# Fitting a nanobody to a HicB family protein

A leucine sits in a loop of this bacterial HicB family protein, just beyond an arginine and an aspartate. Neighbouring strands and a helix complete the site, which a nanobody approaches with its three CDR loops.

Target: MSYLKYKGYLGTIEPDLETGELFGKLAFIRDLITYEAETLKALEKAFQESVDGYLESCAELGKSPDQPFKGTFNVRISPELHRKAVLASSNSLNAFVSDAIQEKLMRLGA

Starting nanobody: DVQLVESGGGLVQPGGSLRLSCAASGRTSRLLLMGWFRQAPGKAREFVVAIRTYPGTTDAVSLEGRFTISRDNAKNTVYLQINSLRPEDTAVYYCASNRYWYPDLYGTPQAYRYWGQGTLVTVSS

Here is the predicted structure of the unmutated complex.
């Protein structure tokens, strides 16, 4: 799934079969912001304008904008892997996990 | 831009019912939230009811059971049905809308960008 990207936000790309246009929304946040256009190039512009408008609206309201990915997430792993990760961490479990994720992403070409 | 026009206000007797309309015109395809507020003389604007619409879903939230909201999909119009009217329901009723939806702010007037001019409902004692 490809996403539009701007100022740390991700946007979806979806066809509207009823109108024949493209539309999308800001992904991975609770607030709902949508955008639409006739072409992919125009959709990218509409997405960027929607992010800018959202941030401006939040500022006017005194509201903190929702952020996708805050760096905190829950996962479940085997007790054996959990024990090994804790024992192998010399500085912090957070740093160990962060390094492991980075290594995995590099191996995938990310 | 978006224009909202309320209609259906007037003088009614206690215990009666009234149906208010709010027609939206202009670029309405991006209006995710439409709602009703009211303001009695000397009081703050009060949330009454709202409806949220986006592809694949339609949700409504009402202050209490005497107030219900519905929509006409073909006309970009929402309706407020007020039943069992009381003198304290006397107020100017405003239609409001926004292009964004904030889950915790649907009852906050400041979260609505577009407003109608209001329609007066008077319930005689």
């Amino acid at each position: 799934m490809s996403y539009l990207k701007y100022k740390g936000y991700l946007g979806t790309i979806e066809p509207d079969l009823e109108t024949g246009e493209l539309f999308g929304k800001l992904a991975f946040i609770r607030d709902l912001i949508t955008y639409e256009a006739e072409t992919l190039k125009a959709l990218e512009k509409a997405f960027q304008e929607s992010v800018d408008g959202y941030l401006e609206s939040c500022a006017e309201l005194g509201k903190s904008p929702d952020q996708p990915f805050k760096g905190t997430f829950n996962v479940r792993i085997s007790p054996e892997l959990h024990r090994k990760a804790v024992l192998a961490s010399s500085n912090s479990l957070n740093a160990f996990v962060s390094d492991a994720i980075q290594e995995k992403l590099m191996r995938l070409g990310a | 831009d978006v224009q909202l026009v309320e209609s259906g206000g007037g003088l009614v007797q206690p215990g009666g019912s009234l149906r208010l309309s709010c027609a939206a015109s202009g670029r309405t395809s991006r209006l995710l939230l439409m709602g009703w507020f009211r303001q009695a003389p000397g009081k703050a604007r009060e949330f009454v009811v709202a409806i949220r619409t986006y592809p694949g879903t339609t949700d409504a939230v009402s202050l209490e059971g005497r107030f219900t909201i519905s929509r006409d999909n073909a006309k970009n119009t929402v309706y407020l049905q007020i039943n069992s009217l009381r003198p304290e329901d006397t107020a100017v009723y405003y239609c409001a809308s926004n292009r964004y939806w904030y889950p915790d702010l649907y009852g906050t007037p400041q979260a609505y960008r577009y407003w109608g001019q209001g329609t007066l409902v008077t319930v005689s004692s």

Every structure here, and every outcome for binding, is predicted computationally rather than measured. Numbering is sequential along each chain, not by an antibody scheme. Replacements are always in the nanobody, and each mutant is compared with the parent sequence, meaning the best design so far.

## 1. Tyr100 to Leu

Tyr100 in CDR3 lies against target Ile33, Gly53 and Ser57. The mutant is disfavored by the calculation. Leucine keeps only Ile33, while nanobody Arg30 trades a hydrogen bond to target Ser50 for a salt bridge with Glu36. Leucine may retain awkward bulk without the ring's reach.

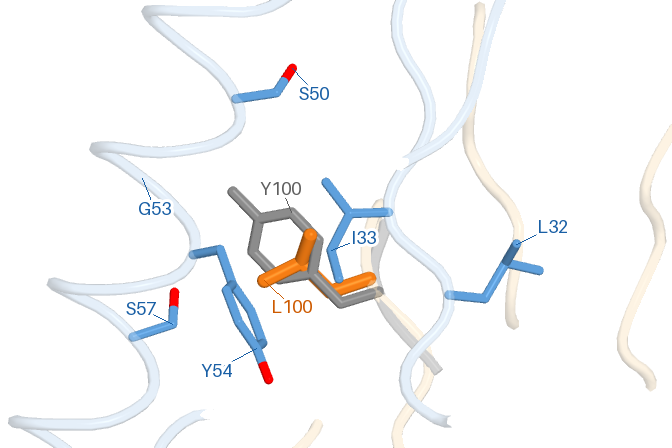
Tyr100 to Leu near target Ile33, Gly53 and Ser57, with the old side chain gray, the new one orange and target residues blue. These views use one predicted model apiece and draw its polar contacts as dashes; the text goes by what most predictions agree on, which may be fewer bonds.

## 2. Pro55 to Phe

Pro55 in CDR2 rests on target Phe23, in a strand. Phenylalanine comes out behind in the prediction. It keeps Phe23 and adds Lys25, so the contacts do not explain the loss. Proline's rigidity may help shape the loop.

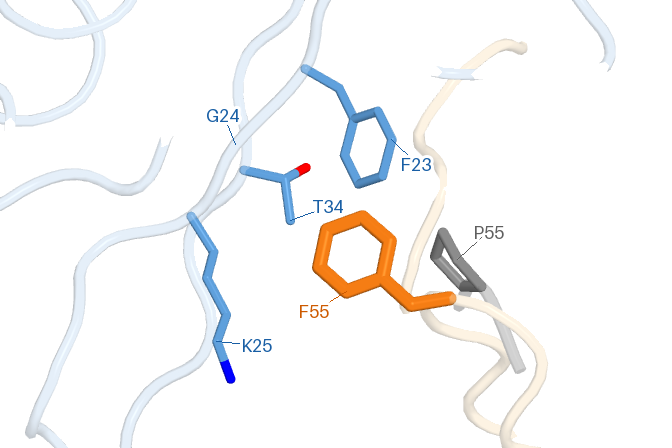
Pro55 to Phe beside target Phe23 and Lys25.

## 3. Tyr102 to Gln

Tyr102 in CDR3 contacts target Asp31, Tyr54, Leu61 and Lys63, and hydrogen-bonds to Ser57. Glutamine is predicted to be severely damaging, and no reliable binding pose emerges. A flexible amide probably cannot replace a broad ring between the target's loop and helix.

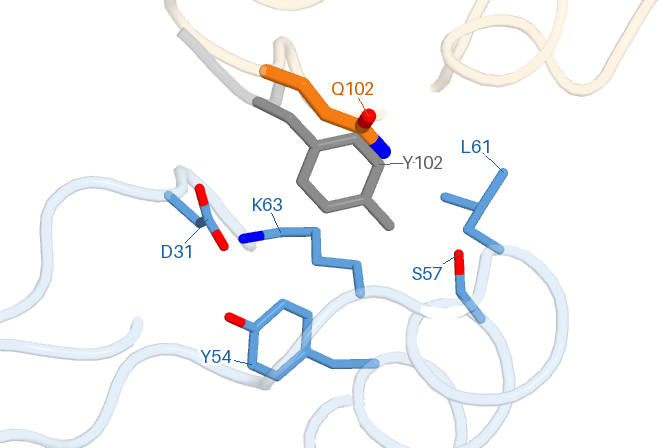
Tyr102 to Gln, laid onto the parent's pose, with target Asp31, Tyr54, Ser57, Leu61 and Lys63.

## 4. Arg30 to Lys and Asp104 to Val

Nanobody Arg30 in CDR1 leans on target Glu36 and hydrogen-bonds to Ser50 and the Thr34 backbone. Asp104 in CDR3 forms a salt bridge with the target's own Arg30. The mutant is far inferior by the score, and its placement is uncertain. Lysine offers fewer hydrogen bonds and valine has no charge, but their effects cannot be separated.

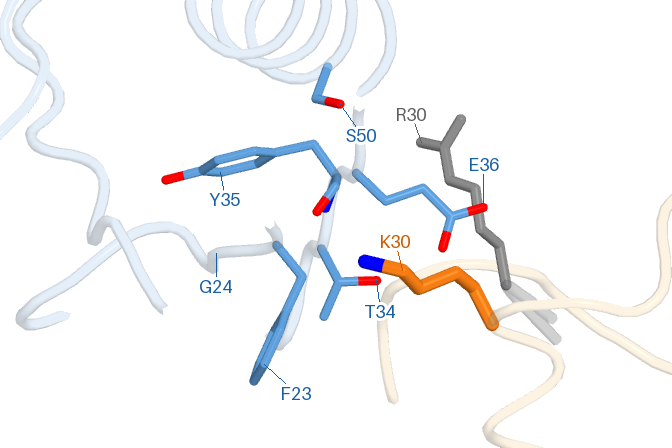
Arg30 to Lys, laid onto the parent's pose, near target Thr34, Glu36 and Ser50.

## 5. Leu105 to Thr

Leu105 in CDR3 only grazes target Lys63. Threonine is strongly disfavored by the calculation, which finds no convincing complex. So faint a contact hardly accounts for this; the leucine may also support the fold of CDR3.

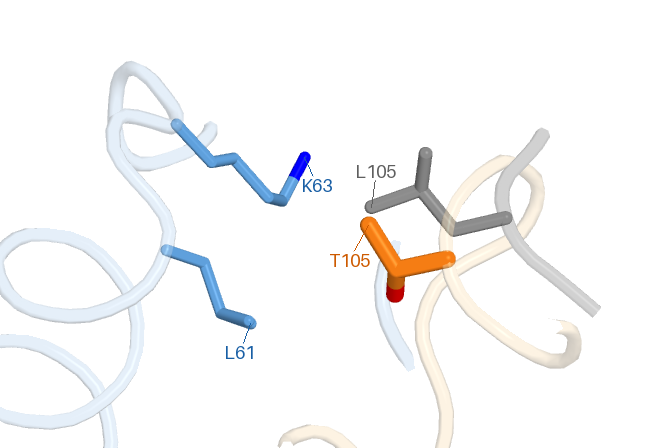
Leu105 to Thr near target Leu61 and Lys63.

## 6. Tyr54 to Trp and Asp104 to Val

Nanobody Tyr54 in CDR2 lies on target Leu32, and Asp104 pairs with target Arg30. The mutant comes out far behind in the prediction, without a dependable pose. Valine cannot form the salt bridge, so this says little about tryptophan itself.

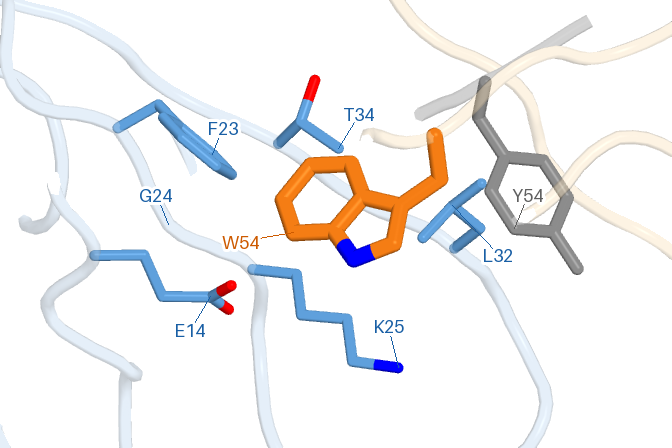
Tyr54 to Trp with target Phe23, Lys25, Leu32 and Thr34.

## 7. Arg99 to Gly and Asp104 to Asn

Arg99 in CDR3 brushes target Leu32, while Asp104 holds the salt bridge to target Arg30. Together the replacements are predicted to be very damaging, and the docking becomes unreliable. Glycine could loosen the loop, and asparagine removes a charge; either might contribute.

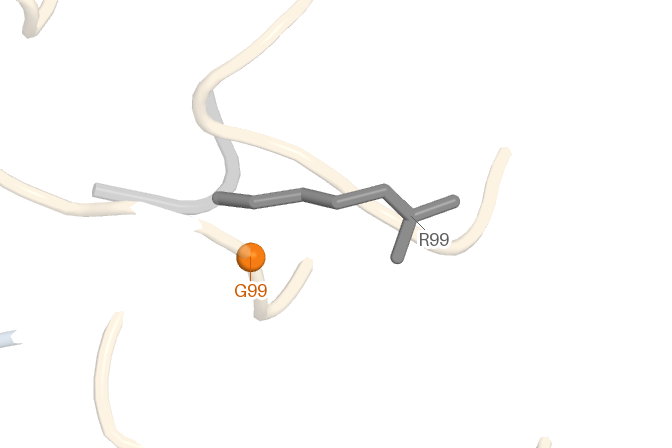
Arg99 to Gly, with no target residue close enough to draw.

## 8. Asp104 to Asn

Here the partner of target Arg30 changes alone. The mutant is far inferior by the score, again with no trustworthy pose. Asparagine is about the size of aspartate but neutral, which points to the negative charge as the requirement. Losing that charge could also explain the earlier double mutants.

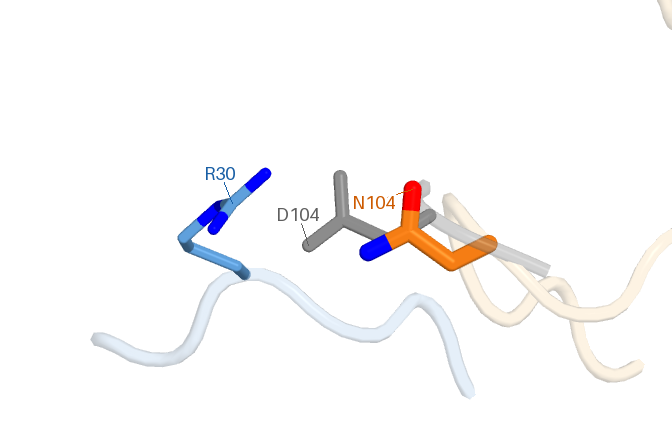
Asp104 to Asn opposite target Arg30.

## 9. Tyr102 to Arg

Tyr102 spans the gap from target Asp31 to the helix bearing Tyr54, Ser57 and Leu61. Arginine is heavily disfavored by the calculation, and no clear binding mode remains. It could in principle pair with Asp31, but like glutamine it lacks the ring this spot seems to need.

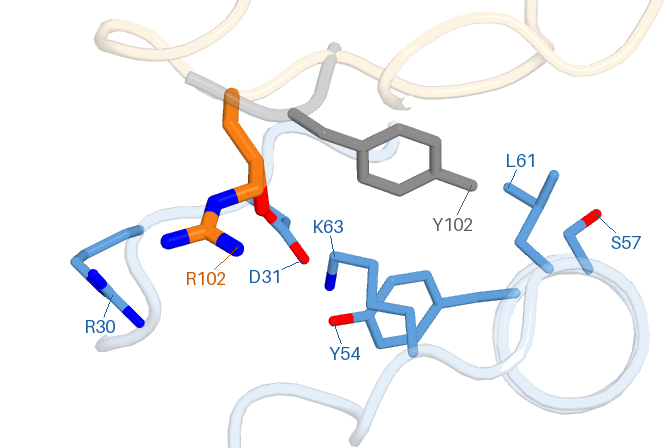
Tyr102 to Arg among target Asp31, Tyr54, Ser57, Leu61 and Lys63.

## 10. Leu32 to Asn

Nanobody Leu32 in CDR1 touches target Leu32 and Thr34. Asparagine comes out ahead in the prediction and joins the parent sequence. It keeps only the Leu32 contact. Nanobody Arg30 also lets go of target Ser50, and Tyr100 and Tyr102 lose their links to Ser57. These losses do not explain the gain, though a more polar residue may let the loops settle differently against the strands.

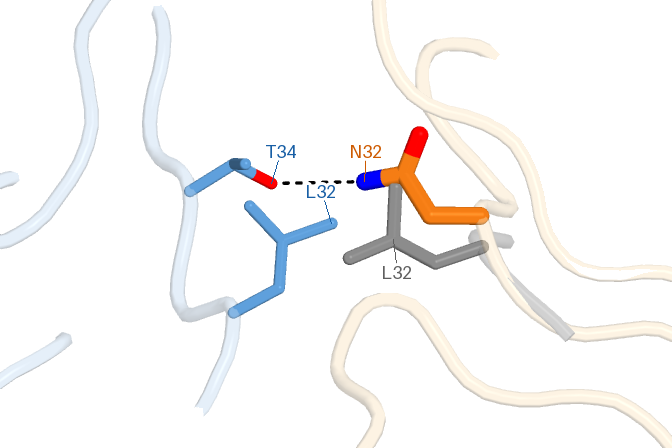
Nanobody Leu32 to Asn beside target Leu32 and Thr34.

## 11. Tyr102 to Arg in the new parent

Tyr102 still contacts target Asp31, Tyr54, Leu61 and Lys63, now without the Ser57 hydrogen bond. Arginine is again predicted to be severely damaging and yields no credible pose. This suggests that the ring's packing matters more than that bond.

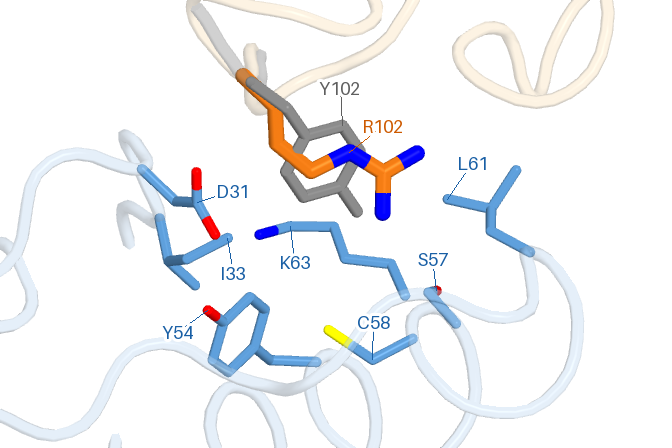
Tyr102 to Arg, laid onto the parent's pose, with target Asp31, Tyr54, Leu61 and Lys63.

## 12. Arg99 to Tyr

In this parent, Arg99 forms a salt bridge with target Glu36. Tyrosine is predicted to be tolerated, with no real gain, so arginine stays. The ring merely skims Thr34. Apparently this salt bridge is dispensable, unlike the one from Asp104.

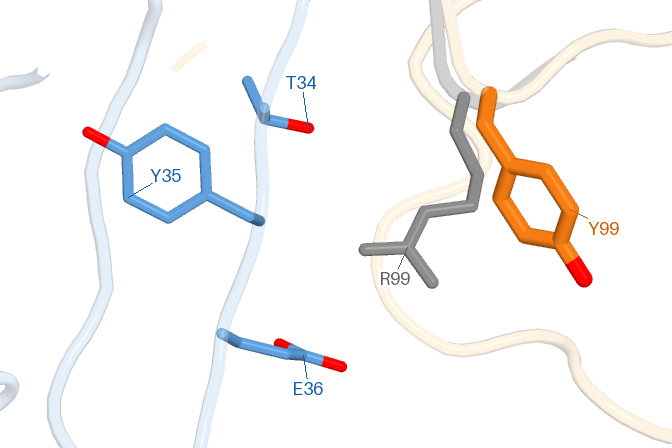
Arg99 to Tyr near target Thr34 and Glu36.

## 13. Tyr54 to Leu

Nanobody Tyr54 now covers target Lys25, Leu32 and Thr34. The mutant is inferior by the score. Leucine reaches only Leu32, although Tyr100 picks up target Gly53, Tyr54 and Ser57. A flat ring probably covers the strand surface better than a short, branched chain.

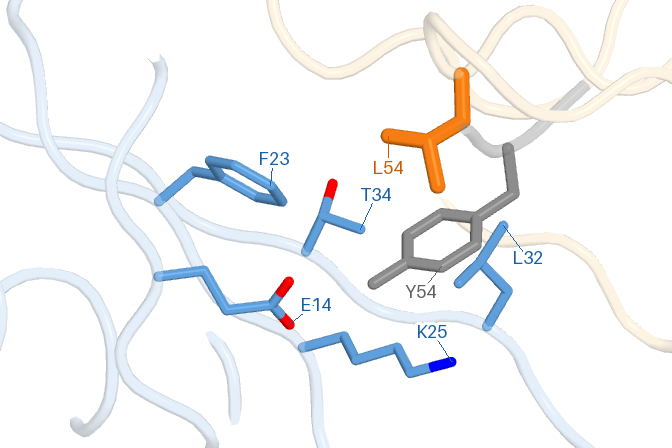
Nanobody Tyr54 to Leu with target Lys25, Leu32 and Thr34.

## 14. Arg30 to Tyr and Tyr100 to Leu

Nanobody Arg30 here pairs with target Asp16 and rests on Phe23, while Tyr100 touches Ile33. The combination is disfavored by the calculation. Tyr30 hydrogen-bonds to Asp16 and contacts Phe23 and Glu36, and Leu100 keeps Ile33. Losing a positive charge near acidic residues may hurt, but Leu100 has already fared poorly alone.

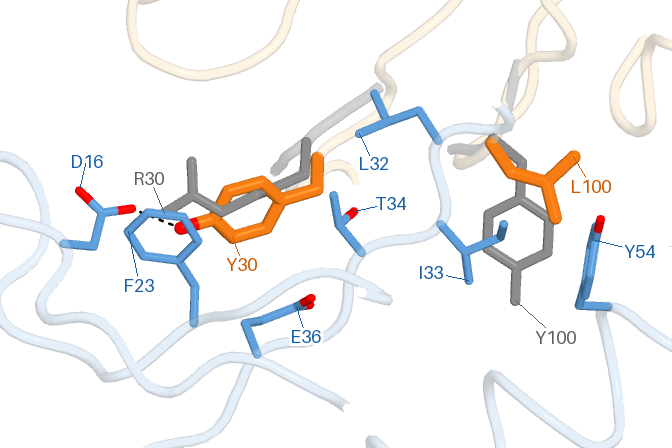
Arg30 to Tyr and Tyr100 to Leu with target Asp16, Phe23, Ile33 and Glu36.

## 15. Arg27 to Phe and Tyr54 to Arg

Arg27 in CDR1 is just within reach of target Glu36, and nanobody Tyr54 lies across Lys25, Leu32 and Thr34. The mutant comes out behind in the prediction. Phe27 makes no lasting contact, and Arg54 retains only Leu32. That resembles the leucine result at position 54, though either replacement could be responsible.

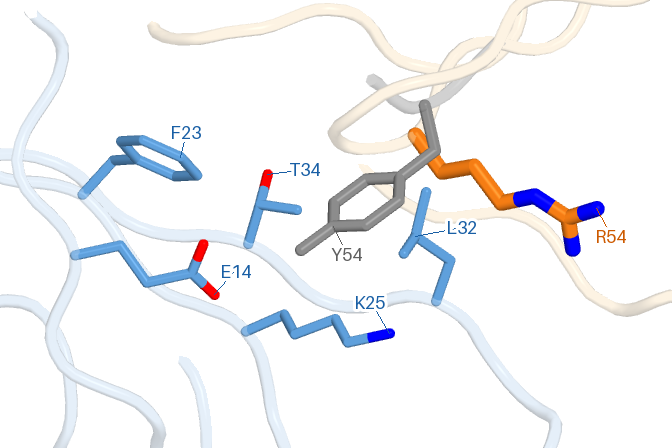
Nanobody Tyr54 to Arg with target Lys25, Leu32 and Thr34.

## 16. Tyr100 to Ala

Tyr100 packs only against target Ile33 in this parent. Alanine is predicted to be advantageous and is carried forward. It makes just glancing contact with Leu32 and Ile33, so added packing is not the reason. Removing bulk may ease the fit of CDR3, a relief that leucine would not provide.

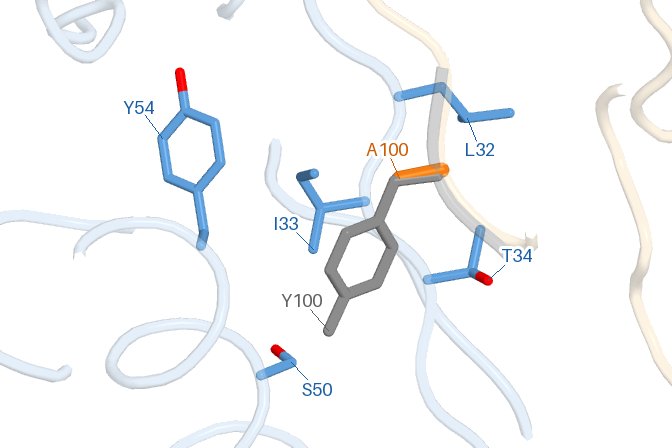
Tyr100 to Ala near target Leu32 and Ile33.

## 17. Arg52 to Val and Trp101 to Tyr

Arg52 in CDR2 has no persistent target contact. Trp101 in CDR3 rests on target Leu32, and their backbones share a hydrogen bond. The mutant is superior by the score, and both replacements enter the parent sequence.

Tyr101 preserves both interactions, and Val52 lightly touches target Leu32. Nanobody Asn32 gains a hydrogen bond to Thr34, while nanobody Arg30 loses its salt bridge to Asp16. Smaller side chains may fit more comfortably around the target's leucine, but neither can be credited alone.

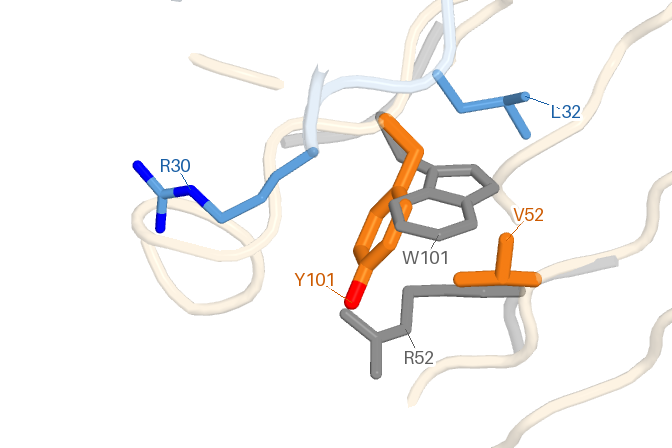
Trp101 to Tyr and Arg52 to Val with target Arg30 and Leu32.

## 18. Tyr54 to Phe

Nanobody Tyr54 now extends over target Phe23, Lys25, Leu32 and Thr34. Phenylalanine comes out level in the prediction, so tyrosine is retained. All those contacts survive, suggesting that the ring does the work and the hydroxyl adds little.

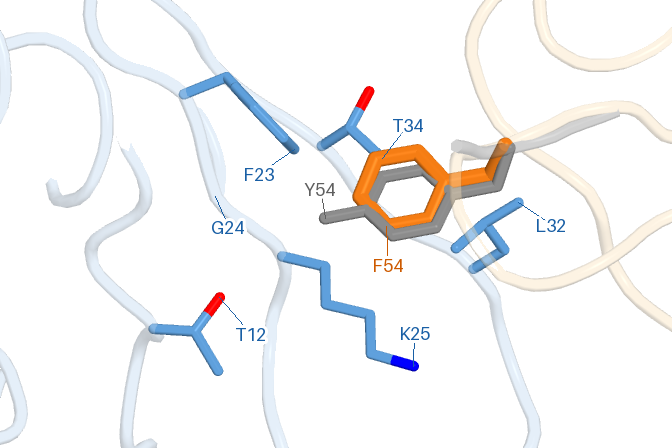
Nanobody Tyr54 to Phe with target Phe23, Lys25, Leu32 and Thr34.

## 19. Pro103 to Val

Pro103 in CDR3 sits against target Arg30 and Asp31. Valine is predicted to be tolerated but no better, and the parent stands. It keeps the contact with target Arg30 and makes a backbone hydrogen bond to Asp31, while nanobody Arg30 regains Asp16. A compact nonpolar residue seems sufficient here.

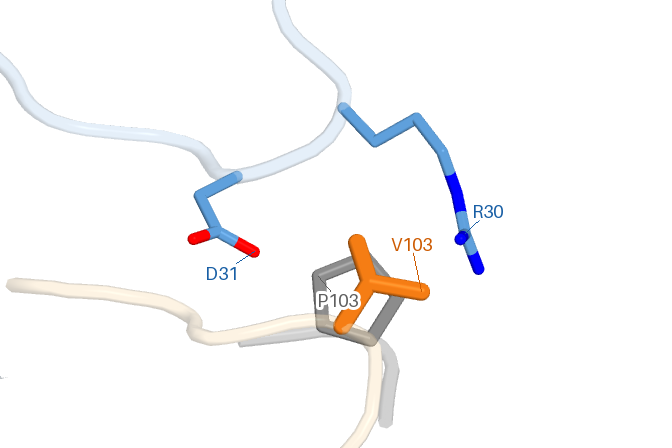
Pro103 to Val beside target Arg30 and Asp31.

## What this target wants

The best design is mutant 17, carrying Leu32 to Asn, Arg52 to Val, Tyr100 to Ala and Trp101 to Tyr. It comes out far ahead of the start in the prediction, with a confidently modelled interface.

Final nanobody: DVQLVESGGGLVQPGGSLRLSCAASGRTSRLNLMGWFRQAPGKAREFVVAIVTYPGTTDAVSLEGRFTISRDNAKNTVYLQINSLRPEDTAVYYCASNRAYYPDLYGTPQAYRYWGQGTLVTVSS

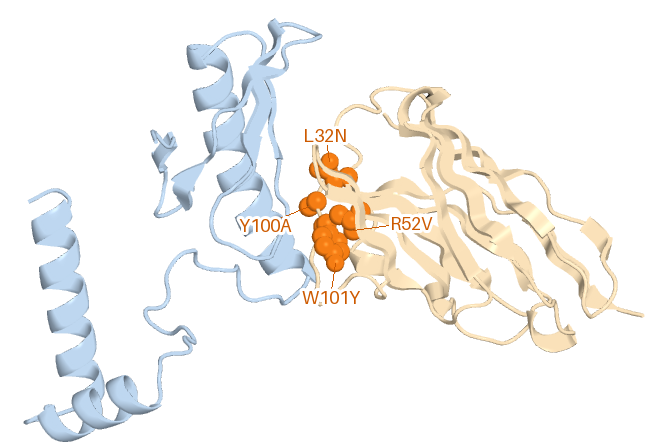
The final complex, with the target pale blue, the nanobody pale orange and side chains that differ from the start as orange spheres.

The predictions favor a binder that surrounds target Leu32. Nanobody Tyr101 packs there and bonds to its backbone, Asn32 touches it and hydrogen-bonds to Thr34, and an aromatic ring at position 54, tyrosine or phenylalanine, spreads onto the strands. Nanobody Pro55 and Arg30 meet target Phe23, while Ser29 and that same arginine engage Glu36.

The strongest computed preferences lie in CDR3: a negative charge at 104 facing target Arg30, tyrosine at 102 between the target's loop and helix, and leucine at 105, now against target Leu61 and Lys63. Position 100 does best when small, while 99 accepts tyrosine and 103 accepts valine.

The predictions argue against neutralizing Asp104, putting a flexible polar chain at 102, placing threonine at 105 or phenylalanine at 55, and using leucine at 54 or 100.